Student: The target is the invasion associated locus B family protein from Frigidibacter: MPVIPTTLRAAILILACSTAAPAQEAADPPQPQPPLWIIACSNETDPDELLCEVSQSIVMTAQNGQSQRVATLSFARAAGQADTQAFLALPLEVSLTEQAQIAVDGTERATFAWQSCDSSSCYATADVDEAWMAAMRAGTEMTAQFKARDQRDVSFAFQLRDFLRTEQMLP

The starting nanobody, numbered sequentially along its chain, is: QVQLAESGGGLVQPGGSLRLSCSASGGISNVLVEGWYRQAPGKQRELVASIWLLQSGGTNYADSVKGRFTISRDNVEKRVYLEMNNLKPEDTAVYYCNAETLSDSYWGQGTQVTVSS

In silico complex, binder last:
């Protein structure tokens, strides 16, 4: 139950203190869209180690007006560490017998391995390599494909606009 | 073109039971929510029950039907059901099946349920 689940998400969302990018200084359009990627940093777990995370969530609003966050993709790096850790939070009722497959613009790049589920989500991690990150920085769309418990194929698409800018803010 | 089809409507006496069924021709990829809505004459369409397919216990019911109606899904046959018990005259309406993806909503043509002596 490492860094991915509750503590990072809650702390990052609560501590998402700045949505103002440095480039926002100029006279921008009257109403900016919400950012696709949220960056948050915290040293609450270890005062001597700043951990930063960039994330994108997918929210579904049903016809009855109920909304639910159905997926979150995150990349985290601690200050002084070179390695980036990737995390994926997906809904419950997933098949744990098959890993989640990642493609960027249709090219397979990574596989997420399941770690655990709690009462809200199932969590998976992946090793990050440079080919995958280069594709993320230059690409348009990343898909995560997995199987539901009932064996349906499910695919969520994350939009890669501004990933490069936001990732560069990681330490 | 995807088309949802409802069945199981009809005329019943108060206190009776019906079971509605819904399926999709041609299949729908990435369905996340299924549900039943109803519309009585002169009223707006309202939620009856919904089920979030990727959540344990992801059912939701209108207050007026809690305890009397049950939504369920057969994942093998990919059919959604509405079991309606202890029917009352105010349950009289056209009942619509609904399936939703992140971007689209699909509806059936509706099936009439009439609760009358």
């Amino acid at each position: 139950m490492p860094v991915i689940p509750t503590t990072l998400r809650a702390a990052i969302l609560i501590l998402a203190c700045s949505t103002a990018a440095p480039a926002q200084e100029a006279a921008d359009p009257p109403q900016p869209q919400p950012p696709l990627w949220i960056i948050a940093c915290s040293n609450e777990t270890d005062p001597d180690e700043l951990l930063c995370e960039v994330s994108q969530s997918i929210v579904m609003t049903a016809q009855n007006g109920q909304s639910q966050r159905v997926a979150t993709l995150s990349f985290a790096r601690a200050a002084g560490q070179a390695d980036t850790q990737a995390f994926l939070a997906l809904p419950l009722e997933v098949s744990l017998t098959e890993q989640a497959q990642i493609a960027v613009d249709g090219t397979e790049r990574a596989t997420f391995a399941w770690q655990s589920c709690d009462s809200s989500s199932c969590y998976a991690t992946a090793d990050v390599d440079e080919a995958w990150m280069a594709a993320m920085r230059a690409g348009t769309e990343m898909t995560a494909q997995f199987k539901a418990r009932d064996q349906r194929d499910v695919s969520f698409a994350f939009q890669l606009r501004d990933f490069l800018r936001t990732e560069q803010m990681l330490p | 073109q995807v088309q949802l089809a409802e069945s199981g409507g009809g005329l019943v006496q108060p206190g009776g039971s019906l079971r509605l069924s819904c399926s999709a021709s041609g299949g729908i990829s990435n369905v996340l929510v299924e549900g039943w809505y109803r519309q009585a004459p002169g009223k707006q369409r309202e939620l009856v029950a919904s089920i979030w397919l990727l959540q344990s216990g992801g059912t939701n019911y209108a207050d007026s039907v809690k305890g009397r109606f049950t939504i369920s899904r057969d994942n093998v046959e990919k059919r959604v059901y509405l079991e309606m018990n202890n029917l009352k005259p105010e349950d009289t309406a056209v009942y619509y099946c609904n399936a939703e993806t992140l971007s689209d909503s699909y509806w059936g043509q509706g099936t009439q349920v009439t609760v009358s002596s």

Tutor: All structures and binding effects discussed here are computed, and none is measured.

Student: What does L53→W in the binder's CDR2 do?

Tutor: Predicted binding is much weaker, so the starting design remains the incumbent. Leucine only grazes target E93 and R152, whereas tryptophan settles against A148 and V154. However, binder L54 loses its backbone hydrogen bond with target L92, and binder Q55 its bond to target Q68. The large ring probably makes room by displacing its own loop.

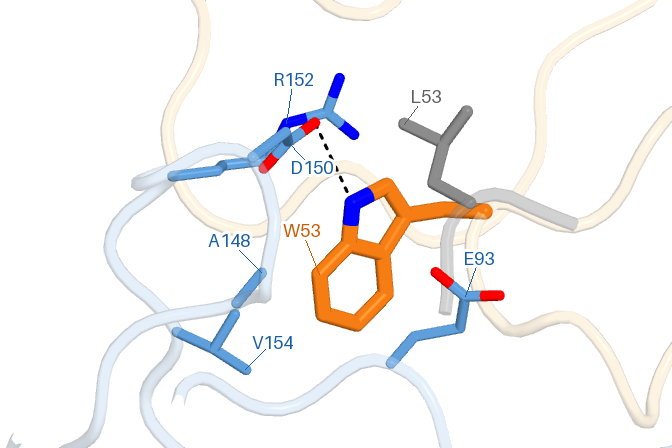
L53→W beside target A148 and V154, with the old side chain gray, the new one orange and target residues blue. The close-ups each come from a single predicted structure, whose polar contacts are dashed; some don't hold up in repeat predictions, and the text doesn't count them.

Student: How about T101→N in CDR3?

Tutor: It is predicted to be harmless but no improvement, and the incumbent stays. Both small polar side chains merely brush target M60, so little seems to be at stake.

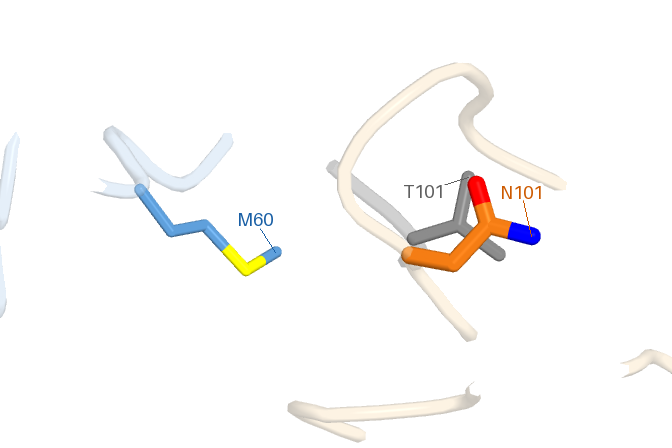
T101→N near target M60.

Student: And V31→I + Q55→F, in CDR1 and CDR2?

Tutor: The pair comes out ahead in the prediction and becomes the incumbent. Position 31 keeps its backbone hydrogen bond to target R152, and binder I28 and S29 now bond to that residue too. Position 55 trades a hydrogen bond to target Q68 for packing against Q68, V70 and P91. A ring plausibly suits that largely nonpolar patch, though this design cannot divide the credit between the mutations.

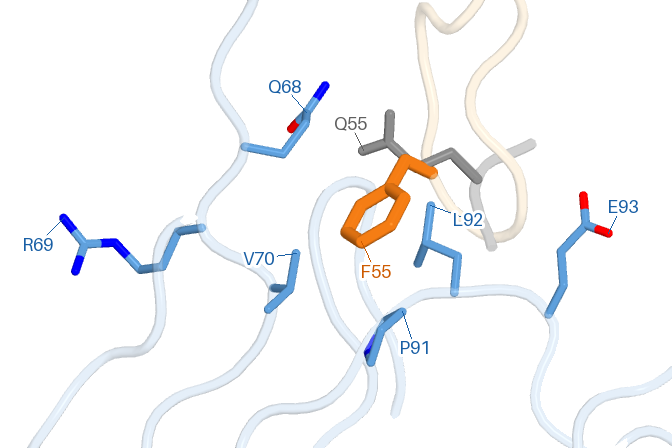
Q55→F with target Q68, V70 and P91.

Student: What happens with G58→K in CDR2?

Tutor: It is expected to enhance affinity, and is carried forward. Glycine has no steady contact, and lysine only skims target Q66 and Q68, which hardly explains the gain. The effect may be indirect: binder L54 now rests on target F146, binder I28 on target R152, and the backbone of binder S56 bonds to target E93 while its bond to S119 disappears.

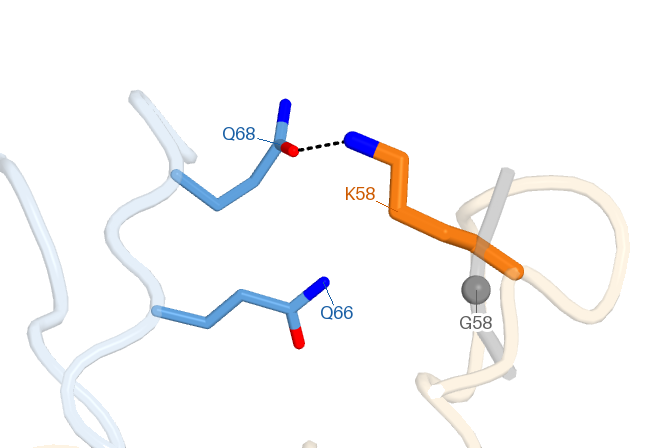
G58→K near target Q66 and Q68.

Student: What about F55→I?

Tutor: That design is far inferior by the score, so F55 stays. Isoleucine still meets target Q68 but loses V70 and P91, and binder I28 and S29 lose their bonds to target R152. Being hydrophobic seems insufficient here; the reach and flat face of the ring probably matter.

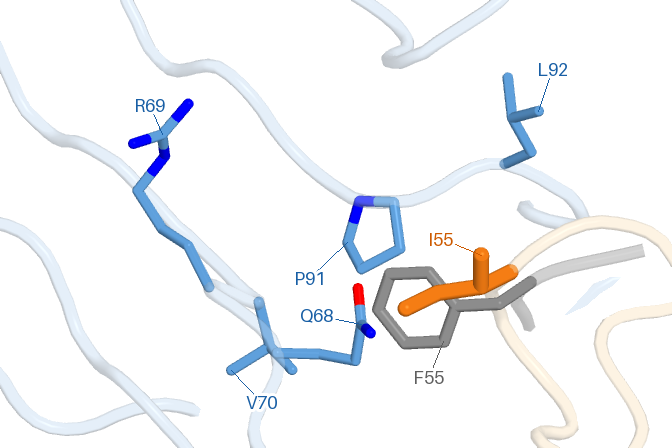
F55→I with target Q68, V70 and P91.

Student: How does L32→I + L54→R fare?

Tutor: It falls far behind in the prediction and is dropped. In the incumbent, CDR1's L32 lies against target M60 and F156, while CDR2's L54 contacts target P91, E93 and F146 and pairs its backbone with L92. The variant cannot be placed reliably, so its contacts are unknown. A charge in a mostly nonpolar site could be responsible, as could the altered branching at 32.

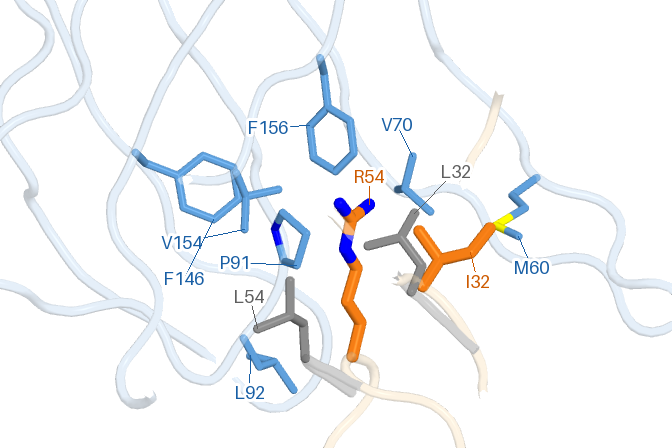
L32→I + L54→R overlaid on the incumbent's pose, with target M60, P91, F146 and F156.

Student: And I28→T + S105→A, in CDR1 and CDR3?

Tutor: Predicted binding is stronger, making this the new incumbent. Threonine gives up isoleucine's packing and backbone bond with target R152, keeping only a light touch. Alanine replaces serine's hydrogen bond to target Q63 with packing. In the framework, binder W107 also settles on target Q63, and binder Y37 bonds to the backbone of target N64. A closer fit to that target loop may outweigh the losses, but neither mutation is tested alone.

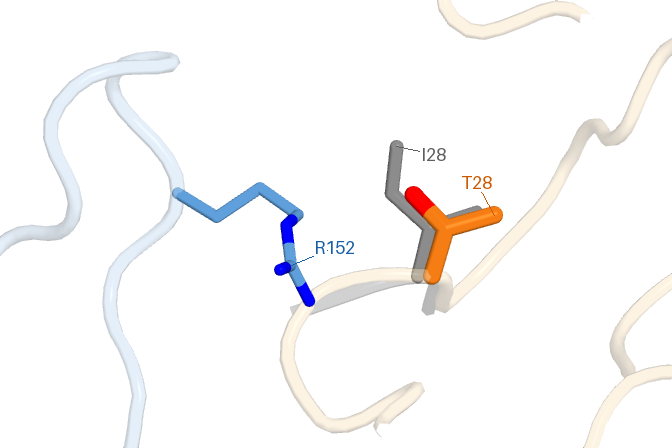
I28→T beside target R152.

Student: What comes of L32→R + F55→Y?

Tutor: The pair is predicted to be very harmful, and the incumbent holds. No reliable binding arrangement emerges. Arginine would bring a charge to the nonpolar target residues M60 and F156, a likely penalty. Tyrosine adds a hydroxyl to the ring that sits on target Q68, V70 and P91, and its own effect remains unknown.

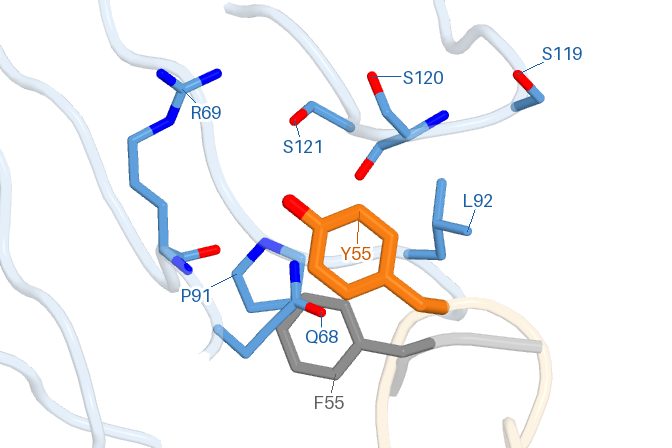
F55→Y overlaid on the incumbent's pose, with target Q68, P91 and S119 to S121.

Student: How about S56→G + K58→S in CDR2?

Tutor: It comes out about level in the prediction, so the incumbent keeps S56 and K58. Glycine preserves the bond to target E93, which uses the binder's backbone. Serine at 58 has no steady contact and loses the hydrogen bond that lysine makes to target Q68 in the incumbent. That bond appears dispensable, at least alongside G56.

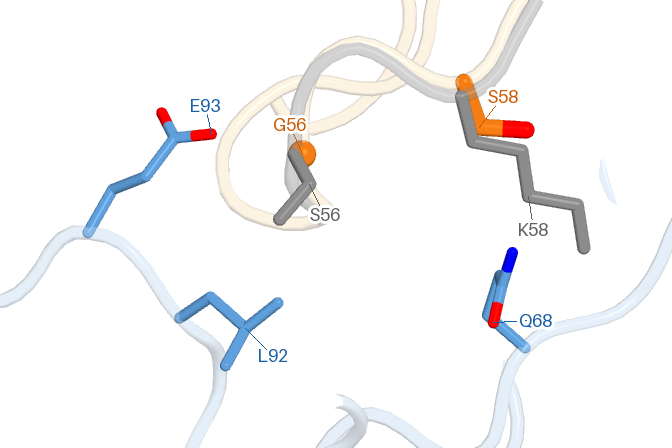
S56→G + K58→S near target Q68 and E93.

Student: And S29→G + S50→R, in CDR1 and CDR2?

Tutor: They are expected to reduce affinity sharply, and are not kept. Glycine retains the backbone bond to target R152. Arginine presses on target A62 in place of serine's hydrogen bond to N64, while binder V33 loses target A62 and binder Y37 loses target N64. Crowding by arginine is a plausible cause, though glycine could also loosen CDR1.

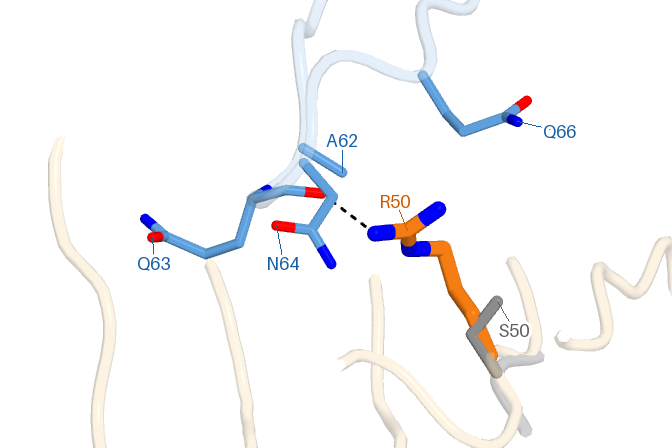
S50→R with target A62, Q63 and N64.

Student: What does N30→R + L102→N do?

Tutor: Predicted binding is far weaker, leaving the incumbent in place. In CDR1, arginine exchanges a hydrogen bond to the backbone of target S155 for a salt bridge with E141. In CDR3, leucine covers target I58, M60 and F156, but asparagine reaches only I58. The binder shifts, losing backbone bonds to target R152 and L92. The salt bridge apparently cannot make up for all this.

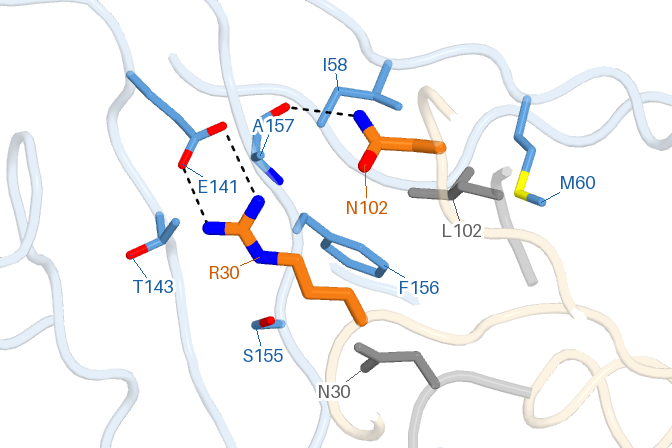
N30→R + L102→N with target I58, M60, E141, S155 and F156.

Student: What about S29→I + L54→V?

Tutor: This design is markedly inferior by the score and is set aside. Isoleucine loses serine's backbone bond to target R152 and just grazes D153. Valine keeps target P91 but loses F146 and the backbone pairing with L92. It may be too short for the site, although either mutation could be costly.

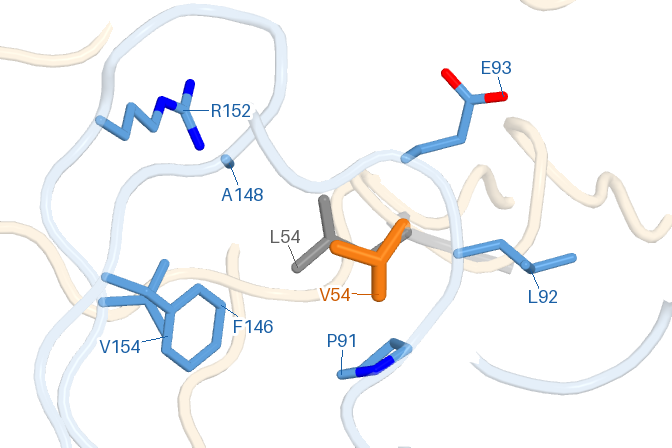
L54→V with target P91, L92 and F146.

Student: And T28→P + L32→F in CDR1?

Tutor: The prediction puts it far behind the incumbent, which stays. Proline loses threonine's slight contact with target R152. Phenylalanine keeps target M60 and F156 and adds V154, but binder L54 comes away from target F146. The contacts do not clearly explain so large a drop; the ring may be too bulky, or proline may distort the loop.

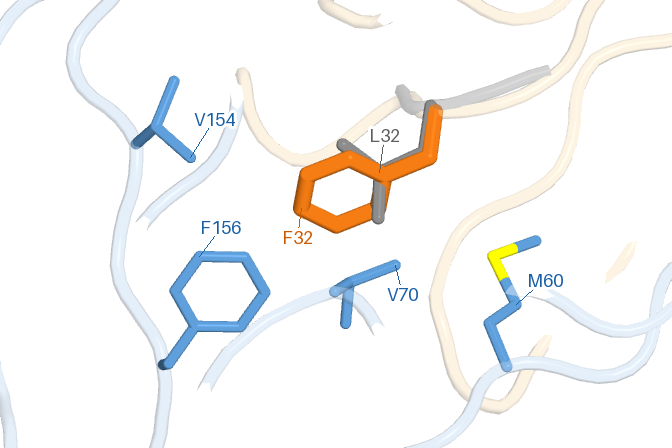
L32→F with target M60, V154 and F156.

Student: How does L53→N + G57→H in CDR2 do?

Tutor: It is predicted to be harmful, and is not adopted. Before and after, position 53 only brushes target R152, and position 57 only brushes target E93. The contacts offer no explanation, though the leucine or glycine might help shape the loop.

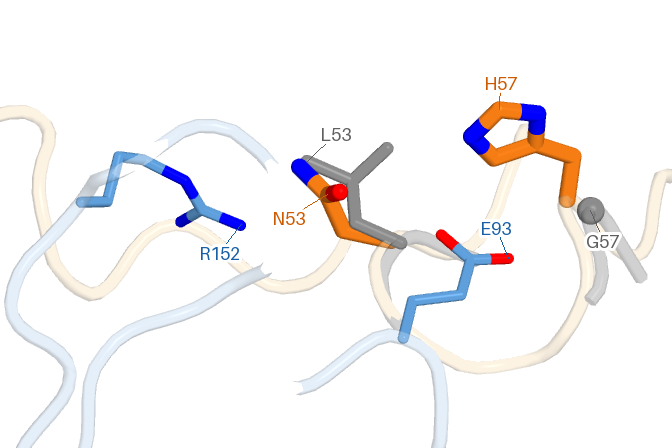
L53→N + G57→H near target E93 and R152.

Student: What happens with L102→K?

Tutor: It is expected to reduce affinity greatly, so L102 stays. Lysine still lies along target I58 and M60 but loses F156. Hydrogen bonds from binder S29, S56 and K58 also vanish. As asparagine likewise misses F156, this patch probably needs a nonpolar side chain.

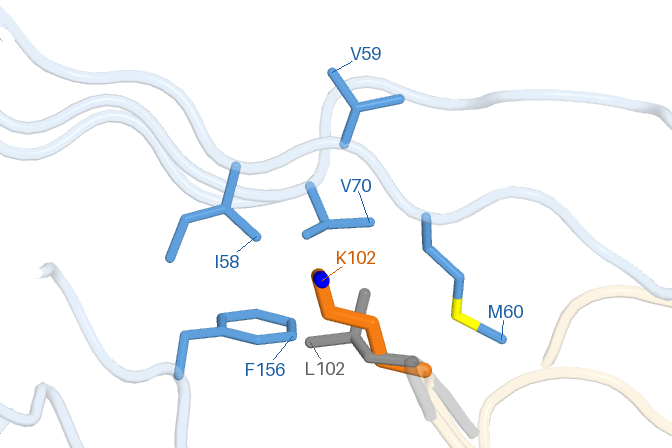
L102→K with target I58, M60 and F156.

Student: Which design is best overall?

Tutor: The one carrying I28→T + V31→I + Q55→F + G58→K + S105→A. It is far superior to the start by the score, and its interface is predicted with confidence: QVQLAESGGGLVQPGGSLRLSCSASGGTSNILVEGWYRQAPGKQRELVASIWLLFSGKTNYADSVKGRFTISRDNVEKRVYLEMNNLKPEDTAVYYCNAETLSDAYWGQGTQVTVSS

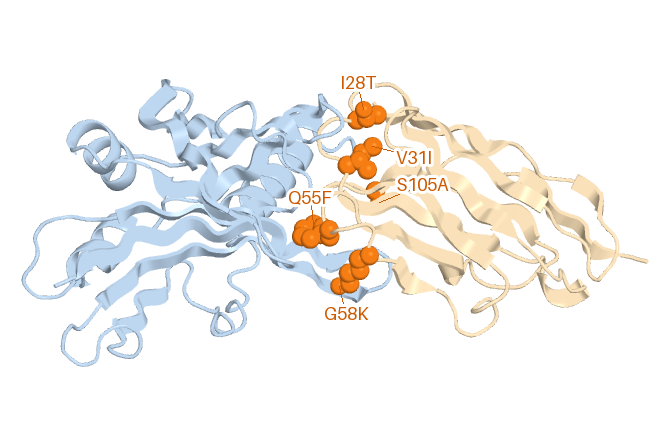
The final complex, with the target pale blue, the binder pale orange and side chains that differ from the start as orange spheres.

Student: What does this target want from a binder?

Tutor: The predictions favor nonpolar cover for its exposed strands: binder L32 and L102 on target M60 and F156, with binder V33 and W52 over target M60 and A62. They also favor leucine at 54 against target P91 and F146, and phenylalanine at 55 across target Q68, V70 and P91.

Around that core, they favor keeping the backbone bonds from binder 29 and 31 to target R152, and from binder 54 and 56 to target L92 and E93. Small side chains at binder 50 and 105 appear to suit the target's Q63 and N64 loop. Binder 56, 58 and 101 tolerate some variation.

They disfavor tryptophan at 53, isoleucine at 55, and charged or polar residues at 102. Replacing L32 or L54, or putting arginine at 50, also looks risky, though that evidence comes only from paired mutations.